Client: The target is the tRNA threonylcarbamoyladenosine biosynthesis protein TsaE from Flavobacteriales.

Target sequence: MATLTELGRWSMQGLESLPEVARALGEALPHGGVVAIHGAMGAGKTTLVRQLLASWNVEEEGASPTFGLVHHHAVHREGGVQEVRHMDLYRLENEEEAERSGIAEMLTDGALNLVEWPERIPGLMPDDAWLIEMKVEADDSRTCILSQLRG

Starting minibinder: MELDPDVDPDVRELMLFVFRRDLRKMGLDPDDIEEPPPGLPVRYERIDGYVLYRMADGEIRRER

Backbone model:
Amino acid sequence: MATLTELGRWSMQGLESLPEVARALGEALPHGGVVAIHGAMGAGKTTLVRQLLASWNVEEEGASPTFGLVHHHAVHREGGVQEVRHMDLYRLENEEEAERSGIAEMLTDGALNLVEWPERIPGLMPDDAWLIEMKVEADDSRTCILSQLRG
Amino acid sequence: MELDPDVDPDVRELMLFVFRRDLRKMGLDPDDIEEPPPGLPVRYERIDGYVLYRMADGEIRRER
Repeated sequence: MATLTELGRWSMQGLESLPEVARALGEALPHGGVVAIHGAMGAGKTTLVRQLLASWNVEEEGASPTFGLVHHHAVHREGGVQEVRHMDLYRLENEEEAERSGIAEMLTDGALNLVEWPERIPGLMPDDAWLIEMKVEADDSRTCILSQLRG
Repeated sequence: MELDPDVDPDVRELMLFVFRRDLRKMGLDPDDIEEPPPGLPVRYERIDGYVLYRMADGEIRRER
């Protein structure tokens, strides 16, 4: 039986509150493993990732994605400089493509992976994945829920 | 255990995602399965202590 434990919940009146939420998340999130960022298109997932990276004082670098879906970043967190990957899997066909392209191996190599559209690779989500749910309402208000999975 | 019709949609989506993940880890296609295997509930512990279960048939029930 899989268990989700809710660790935090935030309500926002719009995207202008997202930097404050990202700062709180940035203090809670692990230094390695998988953070699955779930939510509909337009919920603010990519903006959240940018704010998380900013909260970790990301080094500005030219993007040269290994497979077009993975962006590599150097961040400054407690413990020093760390690698963080941002994966946007919207255009990923299936889990076999993730295996062939090296994405599956990246999820387990100890670096921190921020994964948008994790529903493209549900079978590759580890037993201890961190889950962020983002939802946008018709009035542009938003919710963000942080949970941890224990399989 | 009670049926809880007021479950937050965000929580419902999270539990559904985990259920589909569990099916895939068993080698099943969540889109091609007519009857899910028994024993795949998803437990959700809300920050305020409220506990929910998503049953294999999709019903969500409150423990407390």

Consultant: Nothing here has been assayed; all structures and effects on binding are a model's predictions.

Client: What does D8F do to the starting design, our initial reference?

Consultant: The modelled interface deteriorates sharply. Asp8, in a binder loop, forms a salt bridge with the target's Arg9. Phenylalanine has no charge to pair with arginine, which may explain why the candidate has no reliable placement on the target.

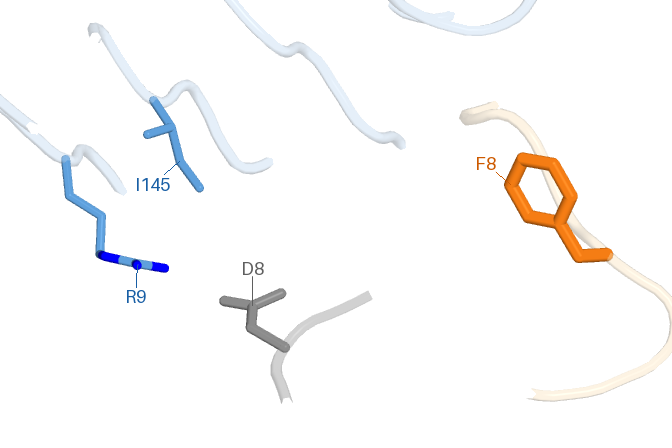
D8F is overlaid on the reference pose near target Arg9 and Ile145, with the old side chain gray, the new one orange and target residues blue. These views use one predicted model apiece and draw its polar contacts as dashes; the text counts only contacts that most of the models share.

Client: How about E45K?

Consultant: It is expected to be a much weaker binder. Glu45, on the binder's first strand, pairs its backbone with target Leu4 and Glu6, rests against Thr3 and hydrogen-bonds to Thr5. With lysine, the docking becomes uncertain. Lysine could make the same backbone bonds, so its reversed charge or different shape is the likelier problem.

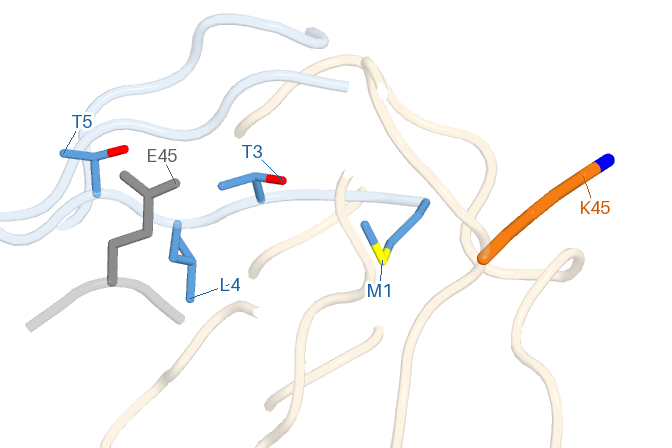
E45K is laid onto the reference pose beside target Thr3, Leu4 and Thr5.

Client: What happens with D10Y+E45Y+Y53V?

Consultant: This candidate underperforms badly in silico and has no dependable pose. In the reference, Asp10 on the binder's helix lies against target Glu133, Lys135 and Ile145 and hydrogen-bonds to Thr143, while binder Tyr53, on the second strand, meets target Met1. Bulky rings might crowd positions 10 and 45, and valine might fall short of Met1, but the effects cannot be separated.

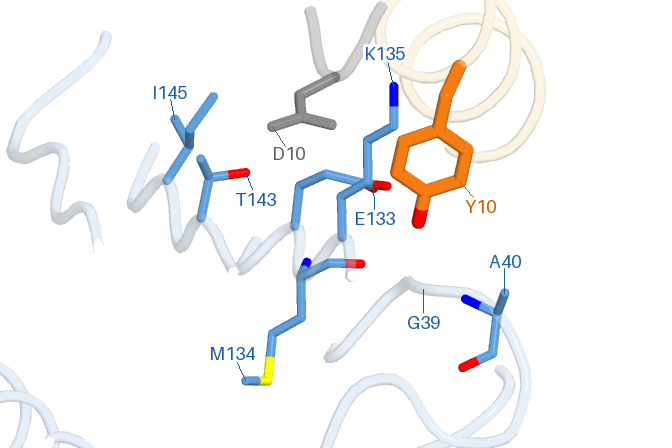
D10Y is superimposed on the reference pose near target Glu133, Lys135, Thr143 and Ile145.

Client: And M15L?

Consultant: It performs about the same in silico, so the reference stays. Both hydrophobic side chains at this helix position only graze target Leu4. Nearby, binder Asp10 trades its contacts with target Glu133 and Ile145 for salt bridges to Arg9 and Lys135, without a net benefit.

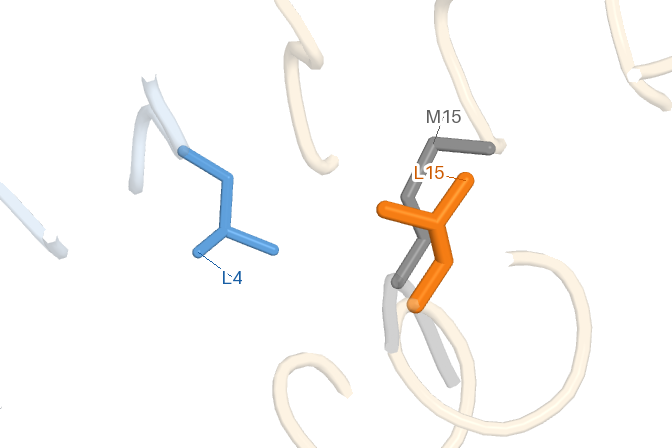
M15L appears beside target Leu4.

Client: What does D22H do?

Consultant: A far weaker binder is expected, and no convincing complex emerges. Binder Asp22, on the helix, hardly reaches target Ala2, so its contacts do not explain the cost of replacing this acid with histidine.

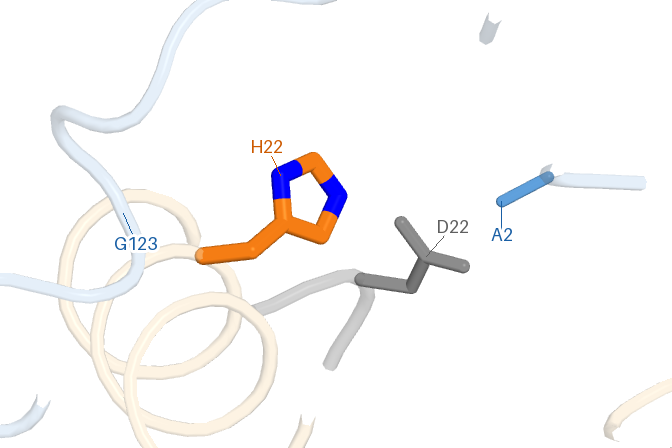
D22H is placed on the reference pose with target Ala2 and Gly123.

Client: How does E13L fare?

Consultant: The modelled interface deteriorates severely, leaving the binder's position uncertain. Its helix residue Glu13 only brushes target His38 and Glu133. Leucine may suit those polar surroundings poorly, though such faint contacts offer little evidence.

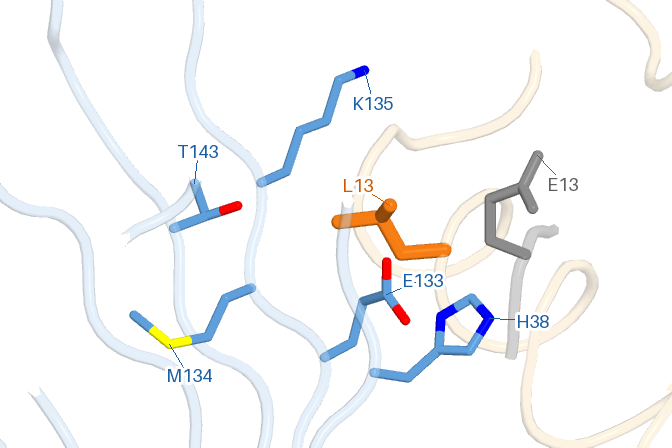
E13L is overlaid on the reference pose near target His38 and Glu133.

Client: What about R20K+R21Y+I47E?

Consultant: In silico it underperforms by a wide margin, with no trustworthy pose. On the binder's helix, Arg20 is marginal to the interface, but Arg21 lies along target Pro122, Met125 and Leu149, hydrogen-bonds to the backbone of Met125 and Pro126, and forms a salt bridge with Asp127. Tyrosine cannot reproduce that network. In a binder loop, I47E also puts an acid where isoleucine meets target Glu6. Either could contribute, but neither is isolated.

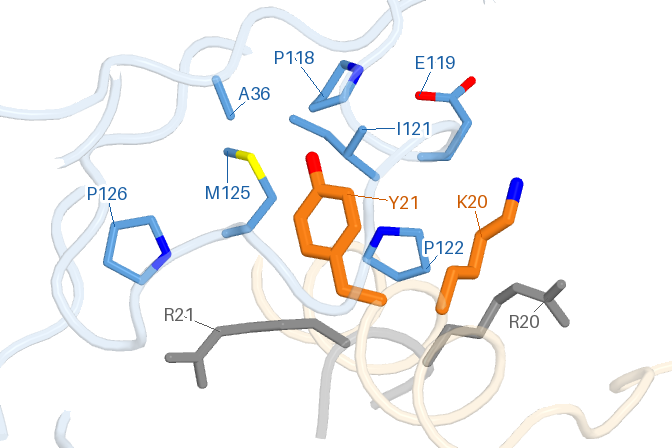
R20K+R21Y is shown with target Pro122, Met125 and Pro126.

Client: And R24M?

Consultant: Predicted binding is essentially unchanged, and the substitution is not kept. Binder Arg24, on the helix, forms a salt bridge with target Glu95 and leans on Pro122. Methionine touches both without the charge pair, while binder Asp10 gains salt bridges to target Arg9 and Lys135. The bridge to Glu95 thus seems dispensable in this setting.

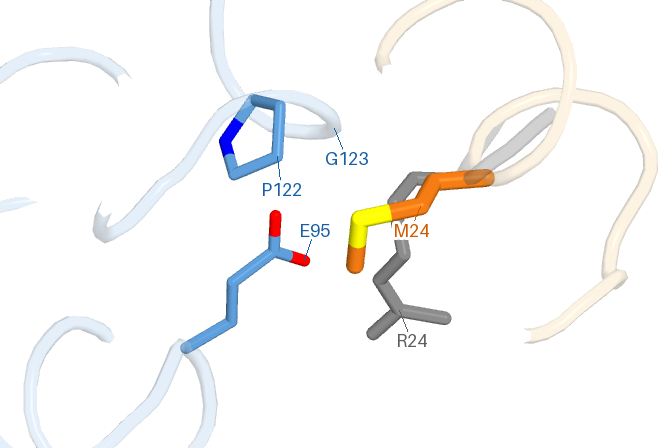
R24M is drawn with target Glu95, Pro122 and Gly123.

Client: What comes of P9E+D10L+R46E?

Consultant: The candidate is expected to bind much more weakly and cannot be placed with confidence. Binder Pro9 on the helix and Arg46 on the first strand only skim target Lys135 and Glu6, respectively. Leucine at position 10 cannot keep the side-chain hydrogen bond to target Thr143, and losing proline may alter the start of the helix. Each substitution's share is unknown.

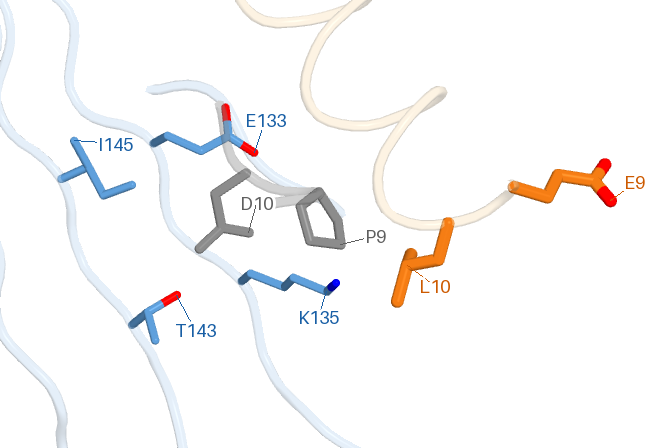
P9E+D10L is laid onto the reference pose near target Glu133, Lys135, Thr143 and Ile145.

Client: What does P41A do?

Consultant: The modelled interface improves, and this candidate becomes the reference. Alanine rests on target Met1 just as proline does, in the loop before the binder's first strand. Farther away, binder Arg24 adds packing against target Glu95 and Gly123, although binder Arg43 approaches the like-charged target Arg150. Removing the rigid proline ring may let the binder settle more comfortably.

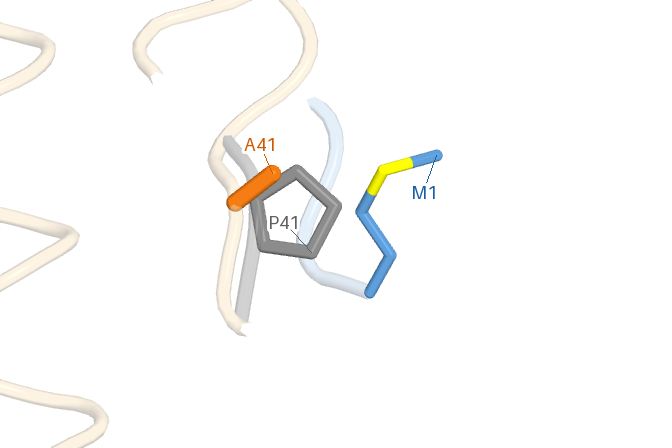
P41A appears next to target Met1.

Client: With Ala41 in the binder, how does I47G fare?

Consultant: It underperforms the new reference heavily in silico. The binder's loop residue Ile47 sits against target Glu6, which glycine scarcely reaches. Lost packing and a floppier loop are plausible causes. A new backbone hydrogen bond between binder Ala41 and target Ala2 does not compensate, nor do added salt bridges from binder Asp10.

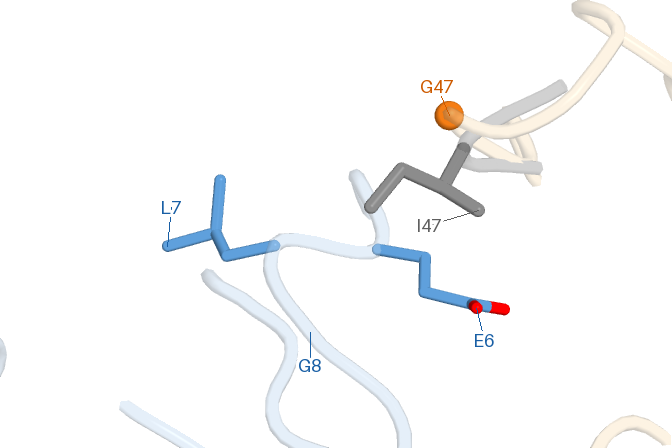
I47G is shown with target Glu6, Leu7 and Gly8.

Client: And D10E+E13W+V42L?

Consultant: The modelled interface deteriorates greatly, even though each new side chain gains contacts. Binder Glu10 forms a salt bridge with target Lys135, binder Trp13 meets target His38 and Glu119, and binder Leu42 lies along target Ala2, Thr3 and Leu4. However, binder Leu14 loses target Glu133 and Ile145, and binder Phe17 loses target His38. The larger residues may displace their neighbours, though none can be singled out.

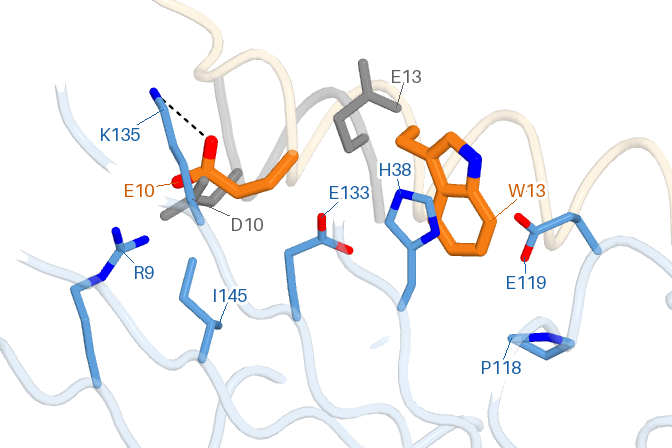
D10E+E13W is drawn among target His38, Glu119, Glu133 and Lys135.

Client: How about D10S+L14Q+Y50T?

Consultant: This is expected to be a stronger binder, and all three substitutions enter the reference. Binder Ser10 keeps contact with target Ile145 and gives up the bond to Thr143, but removes a negative charge near target Glu133 and Glu137. On the same helix, Leu14 offers only packing against target Leu131, Glu133 and Ile145. Glutamine still touches Glu133 and hydrogen-bonds to the target's Ser147 and Ile145 backbone.

Position 50, on the binder's second strand, has no lasting target contact with either side chain, while binder Ile47 now also reaches target Leu7 and Gly8. Less repulsion and new hydrogen bonds are a reasonable explanation, but the gain belongs to the combination.

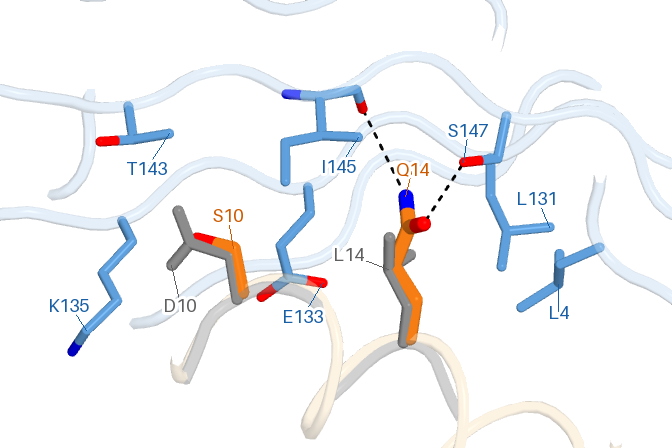
D10S+L14Q is shown with target Leu131, Glu133, Ile145 and Ser147.

Client: What happens with R21Y+D22L+R43I?

Consultant: It underperforms drastically in silico, and the pose shifts. Of the arginine's network, binder Tyr21 retains only target Pro122. Binder Arg43 lies against target Met1 and Thr3 and pairs its backbone with Ala2 and Leu4, whereas isoleucine merely grazes Leu4. Binder position 22 stays peripheral, and Arg24 loses target Glu95. Both helix and strand appear to lose anchors, so the cause may be shared.

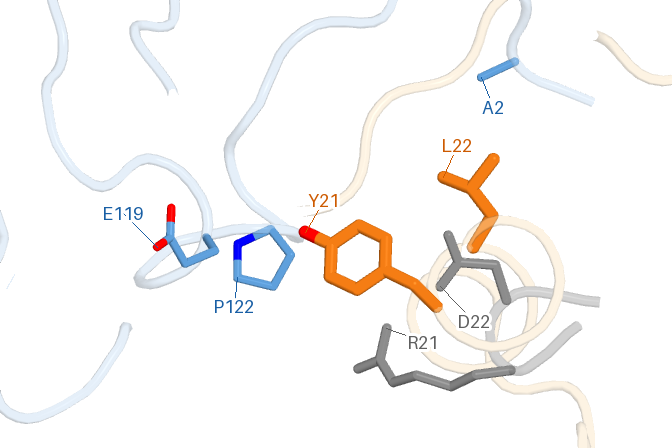
R21Y+D22L appears near target Ala2, Glu119 and Pro122, with the old binder laid onto the new pose.

Client: What does R61Y do?

Consultant: It outperforms the reference in silico and replaces it. Neither arginine nor tyrosine at this position, on the binder's third strand, makes sustained contact with the target, and binder Lys25 loses a hydrogen bond to the backbone of target Met125. The contacts do not explain the gain; an effect on the binder's fold or net charge is only a possibility.

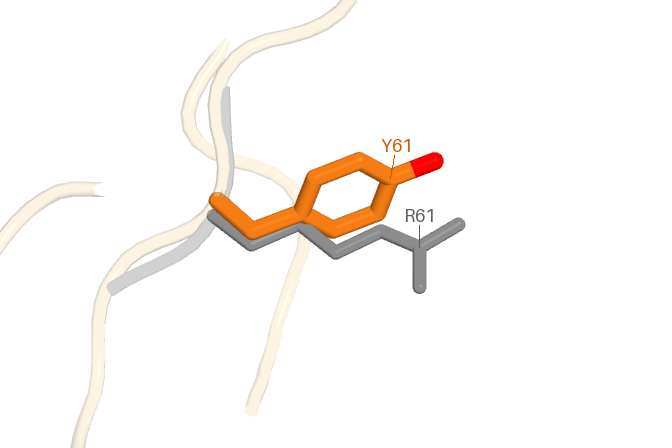
R61Y is shown with no target residue close enough to draw.

Client: And M15W+F17V+R24T?

Consultant: A much weaker binder is expected, so the reference stands. Phe17, on the binder's helix, spans target His38, Pro118, Glu119, Met125 and Leu131, while the smaller valine reaches only His38 and Leu131. Binder Thr24 keeps target Pro122 and Gly123 but loses Glu95, and binder Trp15 only brushes target Leu4. Binder Arg21 also loses its hydrogen bond to target Met125. The missing aromatic ring is a likely contributor, though F17V is never tested alone.

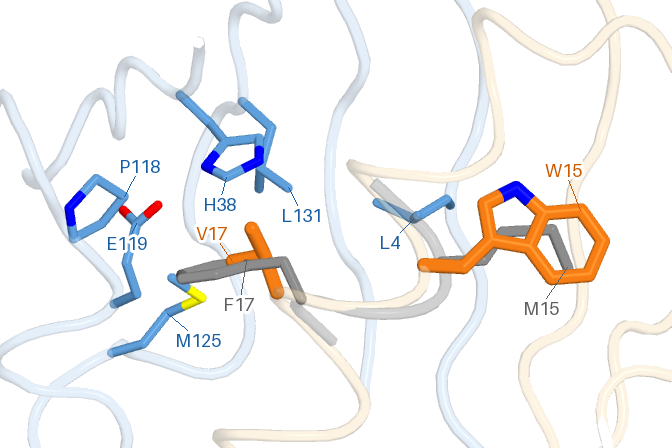
M15W+F17V is drawn with target Leu4, His38, Pro118, Met125 and Leu131.

Client: Which design comes out best overall?

Consultant: The one carrying D10S+L14Q+P41A+Y50T+R61Y. Its interface is confidently modelled, and it is expected to be a far stronger binder than the starting design.

Its sequence: MELDPDVDPSVREQMLFVFRRDLRKMGLDPDDIEEPPPGLAVRYERIDGTVLYRMADGEIYRER

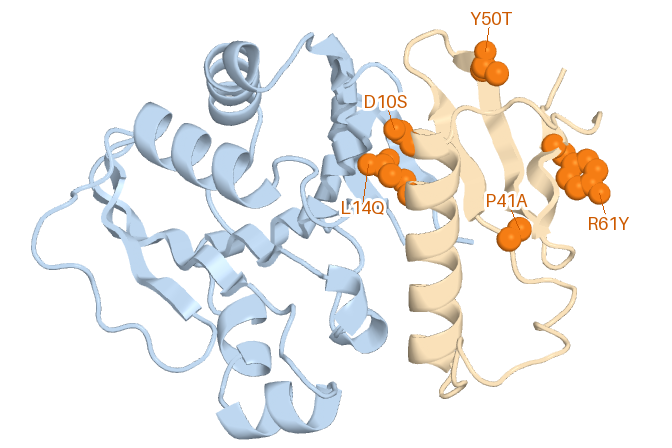
The whole final complex shows the target in pale blue, the binder in pale orange and the side chains that differ from the start as orange spheres.

Client: So what does this target want from a binder?

Consultant: The predictions favor a helix and a strand that engage it together. On the binder's helix, that means a broad aromatic side chain at 17, and arginine at 21 to reach target Asp127 and the nearby backbone. Small, uncharged Ser10 and hydrogen-bonding Gln14 are favored as a set with Thr50. Position 15 accepts methionine or leucine, and position 24 accepts a long side chain, arginine or methionine.

On the binder's strand, they favor backbone pairing from positions 43 and 45 to target Ala2, Leu4 and Glu6, supported by binder Tyr44 and the packing of Ile47. Alanine is preferred to proline at 41, and tyrosine to arginine at 61, away from the interface.

They argue against glycine at 47 and for keeping the binder's acids at 8, 13, 22 and 45, since the single substitution tried at each is very costly, even where contacts are faint. Less certainly, because the evidence comes from combinations, they discourage enlarging position 10, shrinking Phe17 or replacing Arg21 with tyrosine.